The target was an EthD family reductase from the Terrabacteria group.

Target sequence: MIRIIGTAYKRDDFTPEAFMRYWLEVHGPLSARRPGLRGYVVSEVIRKIQGELETEAFVEQWFDDEDAYAQARQSAEASAAWADLERYAKPAGTFWILKEHVLIPPPLTTGSMLG

Starting nanobody binder, numbered sequentially: QVQLQESGGGLVQAGGSLRLSCAVSGSIYKILVMDWYRQAPGKQRELVASLLIDDITKYADSVKGRFTITRDNAKNTVYLQMNSLKPEDTAVYYCHALARTRSGPRLLGGYWGQGTQVTVSS

Folding the sequences together gives this model.
């Protein structure tokens, strides 16, 4: 299991609220169709406590491995999600593939399906 | 089901104007995005204009300042006002929508019109 984390930047003519509403109502449902996606979480930044990095939200994605992620990126569903991303976001997001080192297990979550 | 029908294409001289219309019909719960795409012969289809939530718009750089996307919610119709037309604007123009239907679970779907030809002569 691998995790990808990314940053996201709204267009200047979106409010943060409109950006998140579009993501949850339109972009999220399209992007969630990508094959091999095991988890998909959007974490809206409420406020920055400290530091220089700016982002509207963090997006996290789970795949079985890097081959599954590479196949998903080549899918028709990914092409559709990329095309939609250009409608509401700047193309300036930075993405990392993460290796987790669990010191304390995260709390159990019951995720909601985006409708 | 949702259906899109374009109209308003035709032949126009360079510097002229056209207004394209896209009428949306069928079992529509909510239209979330309306787009105009175009495809010139031998080229890939490209996004021309989008009308998003809260009437936020996006335009291709090649049409900024010349084209305007608007809608009439009472008629379920989207317009593309095209001014200062150039021969390079010659293409088939397609209406596209991302919408939820009234039937079933109101799934988000993508819908295409049949296209309307725009020809700009020099």
């Amino acid at each position: 299991m691998i995790r990808i984390i990314g940053t996201a930047y709204k267009r200047d003519d979106f409010t943060p609220e409109a950006f998140m509403r579009y993501w949850l109502e339109v972009h999220g449902p399209l992007s969630a169709r990508r094959p091999g996606l095991r988890g998909y979480v959007v974490s809206e930044v409420i406020r920055k406590i400290q530091g220089e990095l700016e982002t509207e939200a963090f997006v996290e994605q789970w795949f079985d491995d890097e081959d599954a992620y590479a196949q998903a990126r080549q899918s028709a569903e990914a092409s559709a999600a990329w095309a939609d991303l250009e409608r509401y976001a700047k193309p300036a997001g930075t993405f990392w593939i993460l290796k987790e080192h669990v010191l304390i297990p995260p709390p159990l979550t019951t995720g909601s399906m985006l409708g | 089901q949702v259906q899109l029908q374009e109209s308003g294409g035709g032949l126009v001289q360079a510097g002229g104007s056209l207004r394209l219309s896209c009428a949306v019909s069928g079992s529509i719960y909510k239209i979330l995005v309306m787009d105009w795409y175009r495809q010139a012969p031998g080229k890939q289809r490209e996004l021309v204009a989008s009308l998003l939530i809260d009437d936020i718009t996006k335009y291709a750089d090649s049409v900024k300042g010349r084209f305007t996307i608007t809608r009439d919610n009472a008629k379920n119709t989207v317009y593309l006002q095209m001014n200062s037309l150039k021969p390079e604007d010659t293409a088939v123009y397609y209406c596209h929508a991302l919408a939820r239907t009234r039937s079933g679970p109101r799934l988000l779907g993508g819908y295409w019109g049949q296209g309307t030809q725009v020809t700009v002569s020099s």

All structures and binding effects here were computed, and none should be taken as an experimental finding.

## Variant 1: V33P

Binder Val33, in CDR1, packed against target Tyr22 and Val26. Judged against the starting design, V33P diminished predicted binding, so the start remained the current lead. The variant could not be placed confidently on the target. Proline restricts the backbone, which may have been unfavorable with these neighbors.

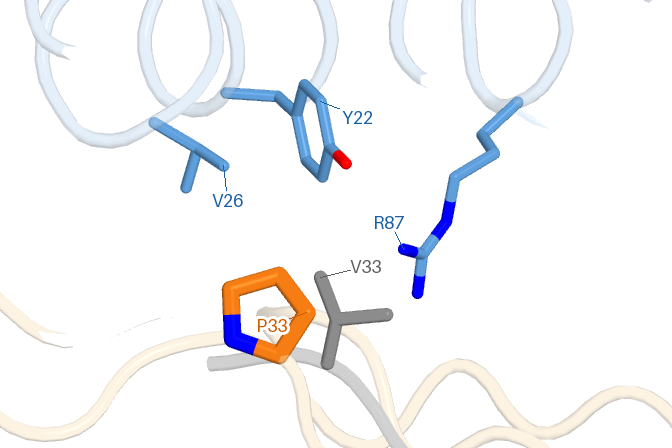
V33P beside target Tyr22, Val26 and Arg87, with the old side chain gray, the new one orange and target residues blue. Dashes in these pictures mark polar contacts in a single prediction; the text follows the consensus of the predictions, so the two can differ.

## Variant 2: D35I

Binder Asp35, in CDR1, formed a salt bridge with target Arg87. Think of D35I as a large downgrade to predicted binding. No reliable pose emerged, probably because isoleucine offered the arginine neither a negative charge nor a hydrogen bond.

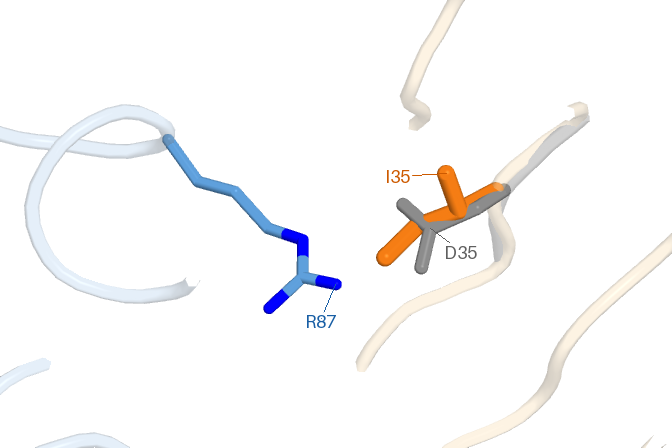
D35I overlaid on the lead's pose, near target Arg87.

## Variant 3: V33A, L52E, L98F

Binder Val33 touched target Tyr22 and Val26, while Leu52 in CDR2 rested on target Phe14, Tyr22 and Arg87. Binder Leu98 in CDR3 only grazed target Val26, Leu30, Asp84 and Arg87. In this model, the substitutions left the binder far worse at binding. Its placement was uncertain. Burying glutamate against aromatic rings may have been costly, but that substitution was not isolated.

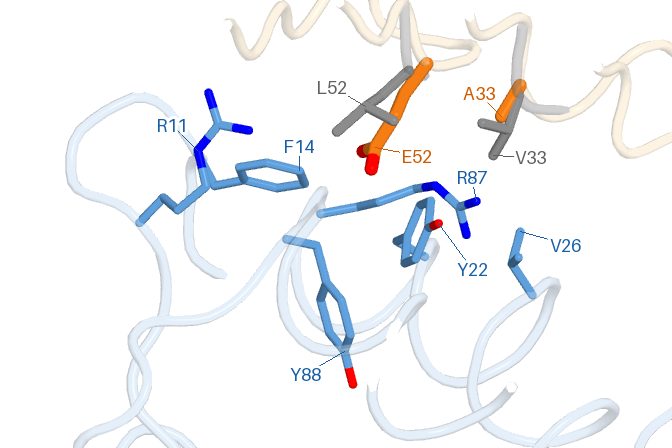
L52E and V33A overlaid on the lead's pose, near target Phe14, Tyr22, Val26 and Arg87.

## Variant 4: I56G, K58Y, P105L

In CDR2, binder Ile56 touched target Phe14, and Lys58 lay against target Glu86 and Arg87, hydrogen-bonding to the Glu86 backbone. Binder Pro105 in CDR3 made no lasting contact. In terms of predicted binding, this was a step backward from the current lead. With three changes and no dependable pose, the cause stayed unclear.

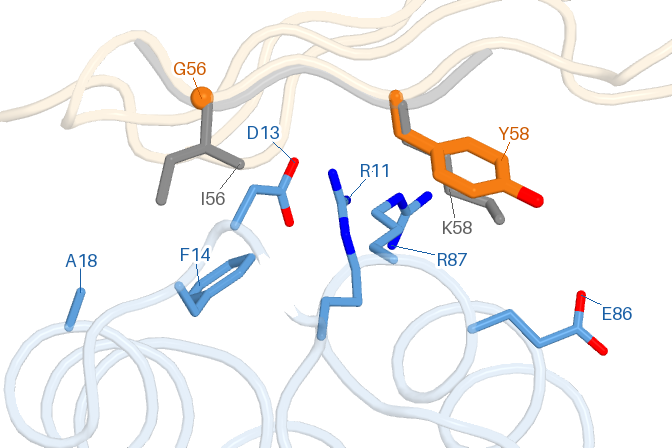
K58Y and I56G overlaid on the lead's pose, near target Phe14, Glu86 and Arg87.

## Variant 5: L108Y

Binder Leu108, in CDR3, packed on target Val26 and Leu30 and made a backbone hydrogen bond with target Arg33. Here L108Y sharply lowered predicted binding. The complex was poorly defined, perhaps because a broad, rigid ring did not fit where leucine had.

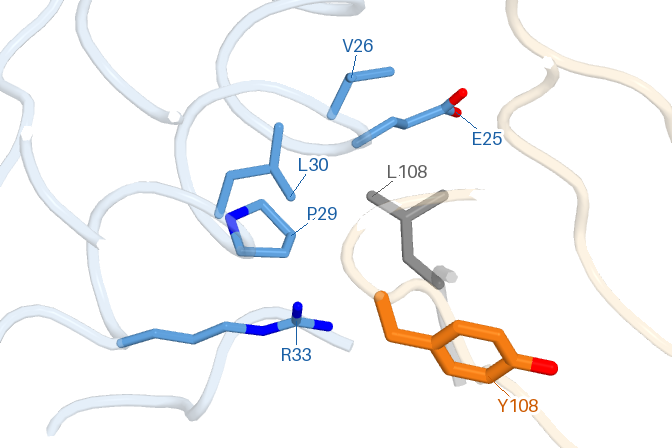
L108Y overlaid on the lead's pose, near target Val26, Leu30 and Arg33.

## Variant 6: D54K

Binder Asp54, in CDR2, formed a salt bridge with target Arg21. Judged against the current lead, D54K conferred greatly diminished binding in the model. No convincing arrangement was found. Reversing the charge likely turned attraction into repulsion.

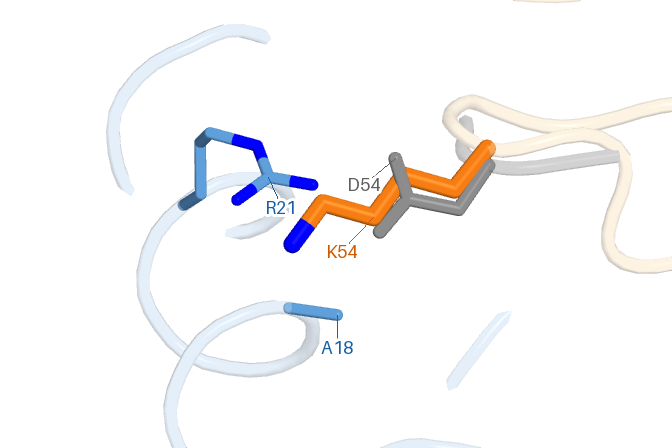
D54K overlaid on the lead's pose, near target Ala18 and Arg21.

## Variant 7: I53W

Binder Ile53, in CDR2, sat against Ala18, Arg21 and Tyr22 on a target helix. Think of I53W as a severe downgrade to expected binding. Its contacts could not be assigned reliably, but tryptophan was plausibly too bulky to lie against this helix.

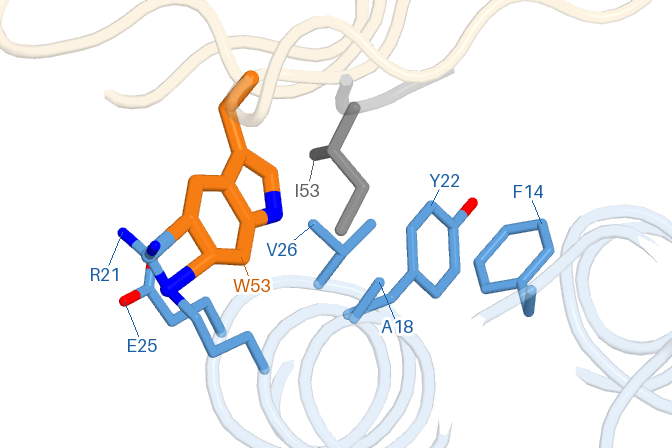
I53W beside target Ala18, Arg21 and Tyr22.

## Variant 8: L32N, D35K

Binder Leu32, in CDR1, touched target Val26, and binder Asp35 paired with target Arg87. In this model, the pair left the binder much worse at binding, with no settled pose. Lysine facing arginine fitted the charge argument from D35I, although asparagine's weaker hydrophobic packing could also have contributed.

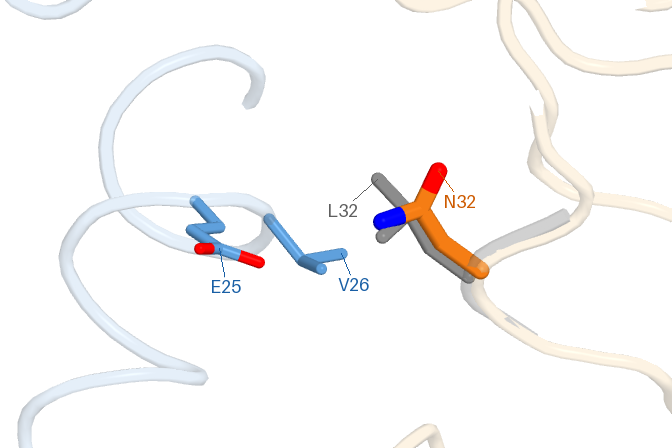
L32N overlaid on the lead's pose, near target Glu25 and Val26.

## Variant 9: L32I, I53W, K58W

Binder Leu32 contacted target Val26, binder Ile53 met target Ala18, Arg21 and Tyr22, and binder Lys58 engaged target Glu86 and Arg87. In terms of predicted binding, this variant fell far behind the current lead. Its pose was unreliable. I53W had been very damaging alone, so the result said little about the other two substitutions.

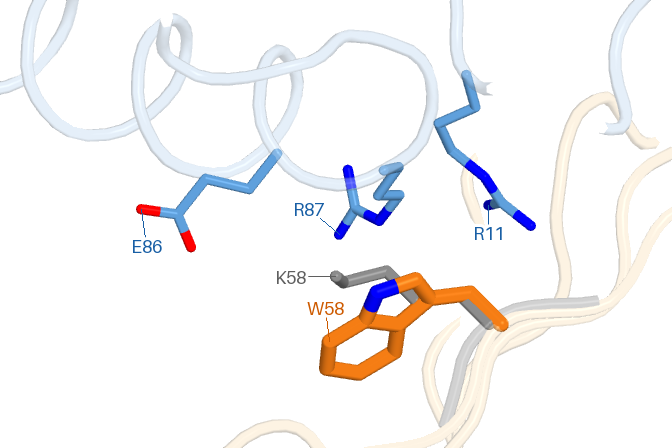
K58W overlaid on the lead's pose, near target Glu86 and Arg87.

## Variant 10: L52Y, D54E, I56F

These CDR2 substitutions replaced binder Leu52 (against target Phe14, Tyr22 and Arg87), Asp54 (paired with target Arg21) and Ile56 (against target Phe14). Here computed binding dropped steeply, and no clear pose remained. All three side chains grew, so crowding was plausible even though the negative charge was kept.

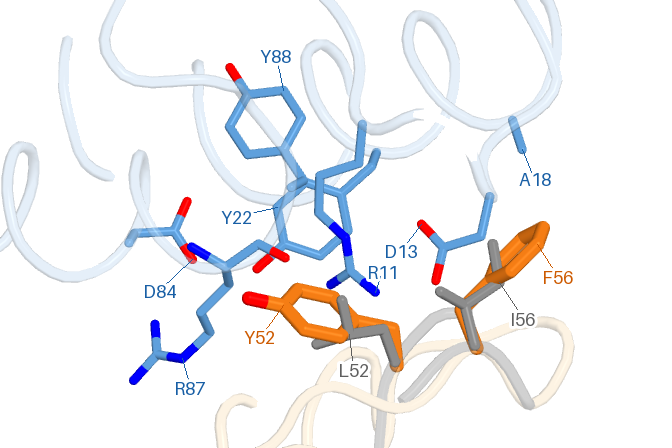
L52Y and I56F overlaid on the lead's pose, near target Asp13, Tyr22 and Arg87.

## Variant 11: I56N

Binder Ile56 packed on Phe14 in a target loop. Judged against the current lead, I56N conferred essentially no change in predicted binding, and it was not kept. Asn56 still touched Phe14, although binder Ile53 lost contact with target Ala18. Position 56 apparently did not require a hydrophobic side chain.

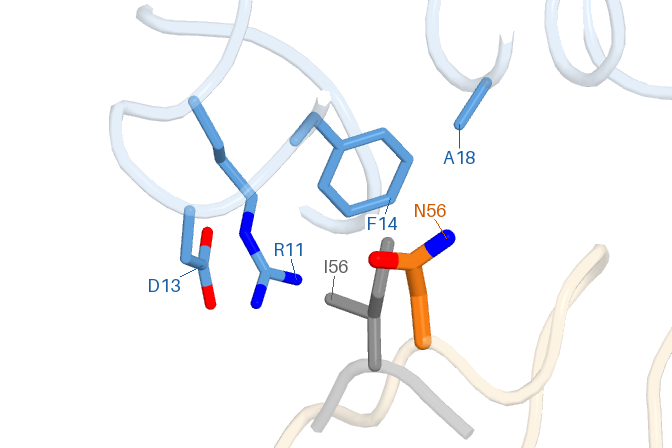
I56N beside target Arg11, Asp13, Phe14 and Ala18.

## Variant 12: D35V, R100N

Binder Asp35 paired with target Arg87, and binder Arg100 in CDR3 hydrogen-bonded to the backbone of target Glu25. Think of this pair as a major downgrade to modelled binding. The binder found no trustworthy position. Valine could not form the salt bridge, and asparagine may have been too short to reach Glu25; either could have mattered.

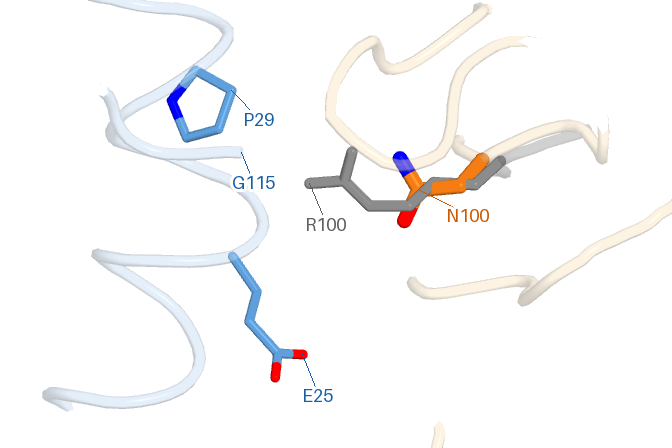
R100N overlaid on the lead's pose, near target Glu25 and Pro29.

## Variant 13: T57S, R100G

Binder Thr57, in CDR2, made a backbone hydrogen bond with target Arg11, while binder Arg100 reached the target's Glu25 backbone. In this model, the variant was far worse at binding, and its pose was uncertain. Serine could in principle keep a backbone bond, making the lost arginine the likelier, though unproven, cause.

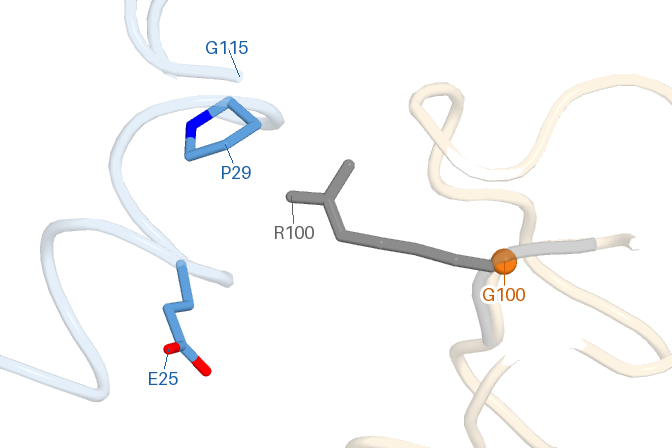
R100G overlaid on the lead's pose, near target Glu25 and Pro29.

## Variant 14: L52A

Binder Leu52 packed among target Phe14, Tyr22 and Arg87. In terms of predicted binding, L52A was a long step backward from the current lead. No secure pose resulted. Alanine's lone methyl group probably left too much of this space empty.

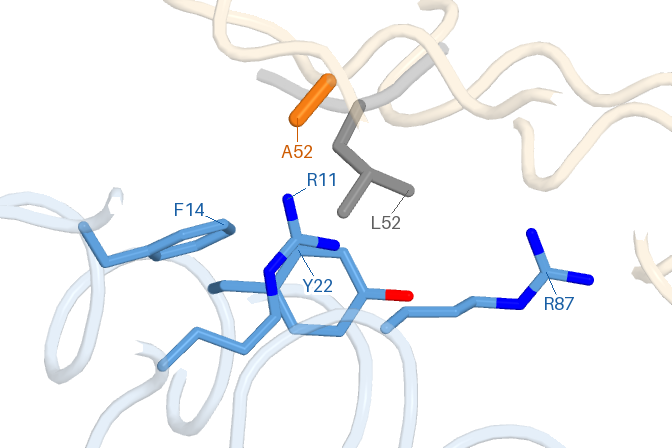
L52A beside target Phe14, Tyr22 and Arg87.

## Variant 15: K58W, L98Y

Binder Lys58 touched target Glu86 and Arg87 and bonded to the Glu86 backbone. Binder Leu98 brushed target Val26, Leu30, Asp84 and Arg87. Here the pair raised predicted binding and became the current lead.

Trp58 kept the hydrogen bond and packed on Arg87, Tyr98 packed on Leu30, and binder Leu32 gained contact with target Glu25. Replacing a positive charge beside arginine with a ring may have helped, as may firmer packing on Leu30. Neither substitution was tested alone.

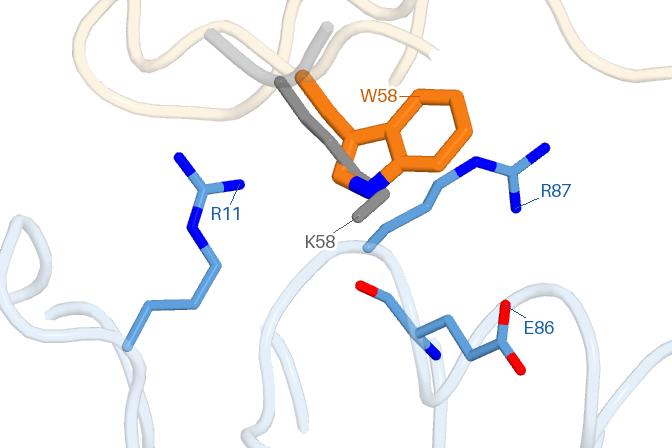
K58W beside target Arg11, Glu86 and Arg87.

## Variant 16: V33P, L52V, G109L

Binder Val33 touched target Tyr22 and Val26, binder Leu52 touched target Phe14, Tyr22 and Arg87, and binder Gly109 in CDR3 had no stable contact. Judged against the current lead, the trio improved predicted binding, and all three were carried forward.

Pro33 kept valine's partners and added Arg87, Val52 kept leucine's, and Leu109 grazed target Arg33. Binder Leu32 traded target Glu25 for Tyr22, while binder Ile53 and Leu108 lost target Ala18 and Pro29, respectively. V33P alone had hurt the starting design, so its effect seemed to depend on context, perhaps on room left by the smaller Val52.

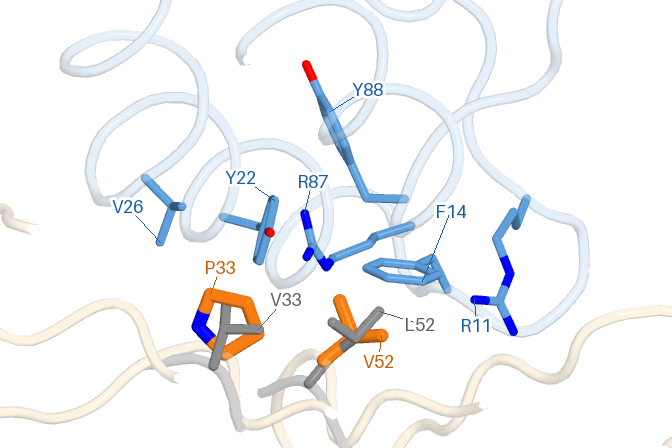
L52V and V33P beside target Phe14, Tyr22, Val26 and Arg87.

## Variant 17: L108F

Binder Leu108 still packed on target Val26 and Leu30, with its backbone bond to target Arg33. Think of L108F as a large downgrade to predicted binding; the lead stood. Phe108 gave up those contacts and lay against target Glu25. Binder Pro33 also lost Val26, and binder Arg100 lost its bond to Glu25. Together with L108Y, this suggested that aromatic rings fitted poorly here.

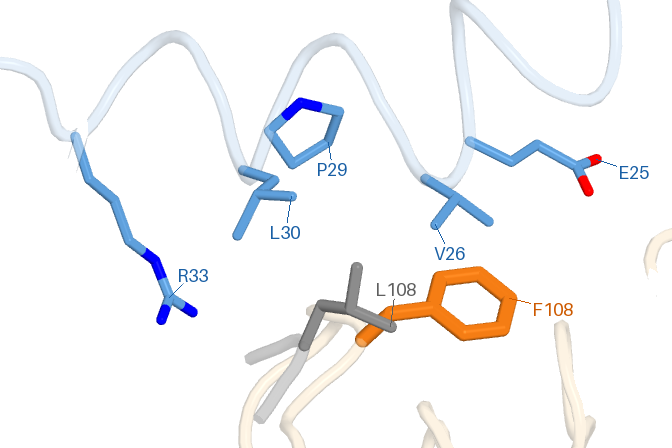
L108F beside target Glu25, Val26, Leu30 and Arg33.

## Variant 18: L32Y

Binder Leu32 now rested on target Tyr22 and Val26. In this model, L32Y left the binder better at binding, and it became the current lead. Tyr32 no longer packed on Tyr22, but kept Val26 and hydrogen-bonded to target Glu25. Its ring and hydroxyl likely suited a spot where hydrophobic and acidic residues adjoined.

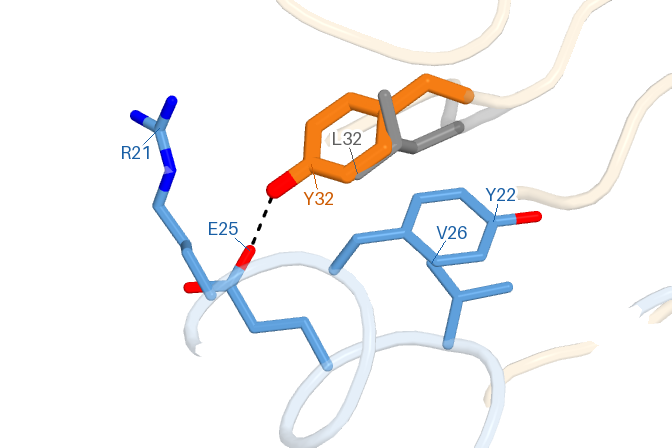
L32Y beside target Tyr22, Glu25 and Val26.

## What the predictions favored

Variant 18 was the best design, carrying L32Y, V33P, L52V, K58W, L98Y and G109L. It was predicted to bind far better than the start, with a confidently modelled interface.

Final sequence: QVQLQESGGGLVQAGGSLRLSCAVSGSIYKIYPMDWYRQAPGKQRELVASLVIDDITWYADSVKGRFTITRDNAKNTVYLQMNSLKPEDTAVYYCHAYARTRSGPRLLLGYWGQGTQVTVSS

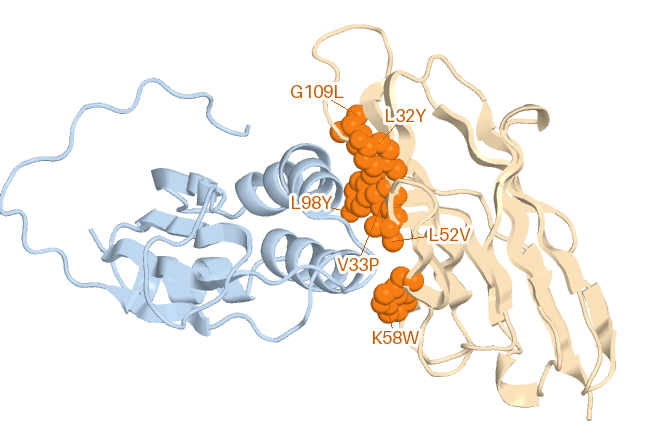
The final complex, with the target pale blue, the binder pale orange and side chains that differ from the start as orange spheres.

The predictions favored compact nonpolar side chains against the target's Phe14, Tyr22, Val26 and Leu30 surface, supplied by binder Pro33, Val52, Ile53 and Leu108. Rings were accommodated at binder positions 32, 58 and 98, although only Tyr32 showed its benefit alone. Position 56 tolerated a polar residue.

They also favored matched polar partners. Binder Asp35 and Asp54 paired with target Arg87 and Arg21, with framework Tyr37 also bonding to Arg87 and Leu47 packing against it. Binder Lys30, Tyr32 and Arg100 engaged target Glu25, and binder Thr57 bonded through its backbone to target Arg11.

The changes to avoid, by these predictions, were removing the negative charge at binder position 35 or reversing it at 54, shrinking 52 to alanine, and placing tryptophan at 53 or an aromatic ring at 108. Replacing Arg100 also looked risky, though it was only tried alongside other substitutions.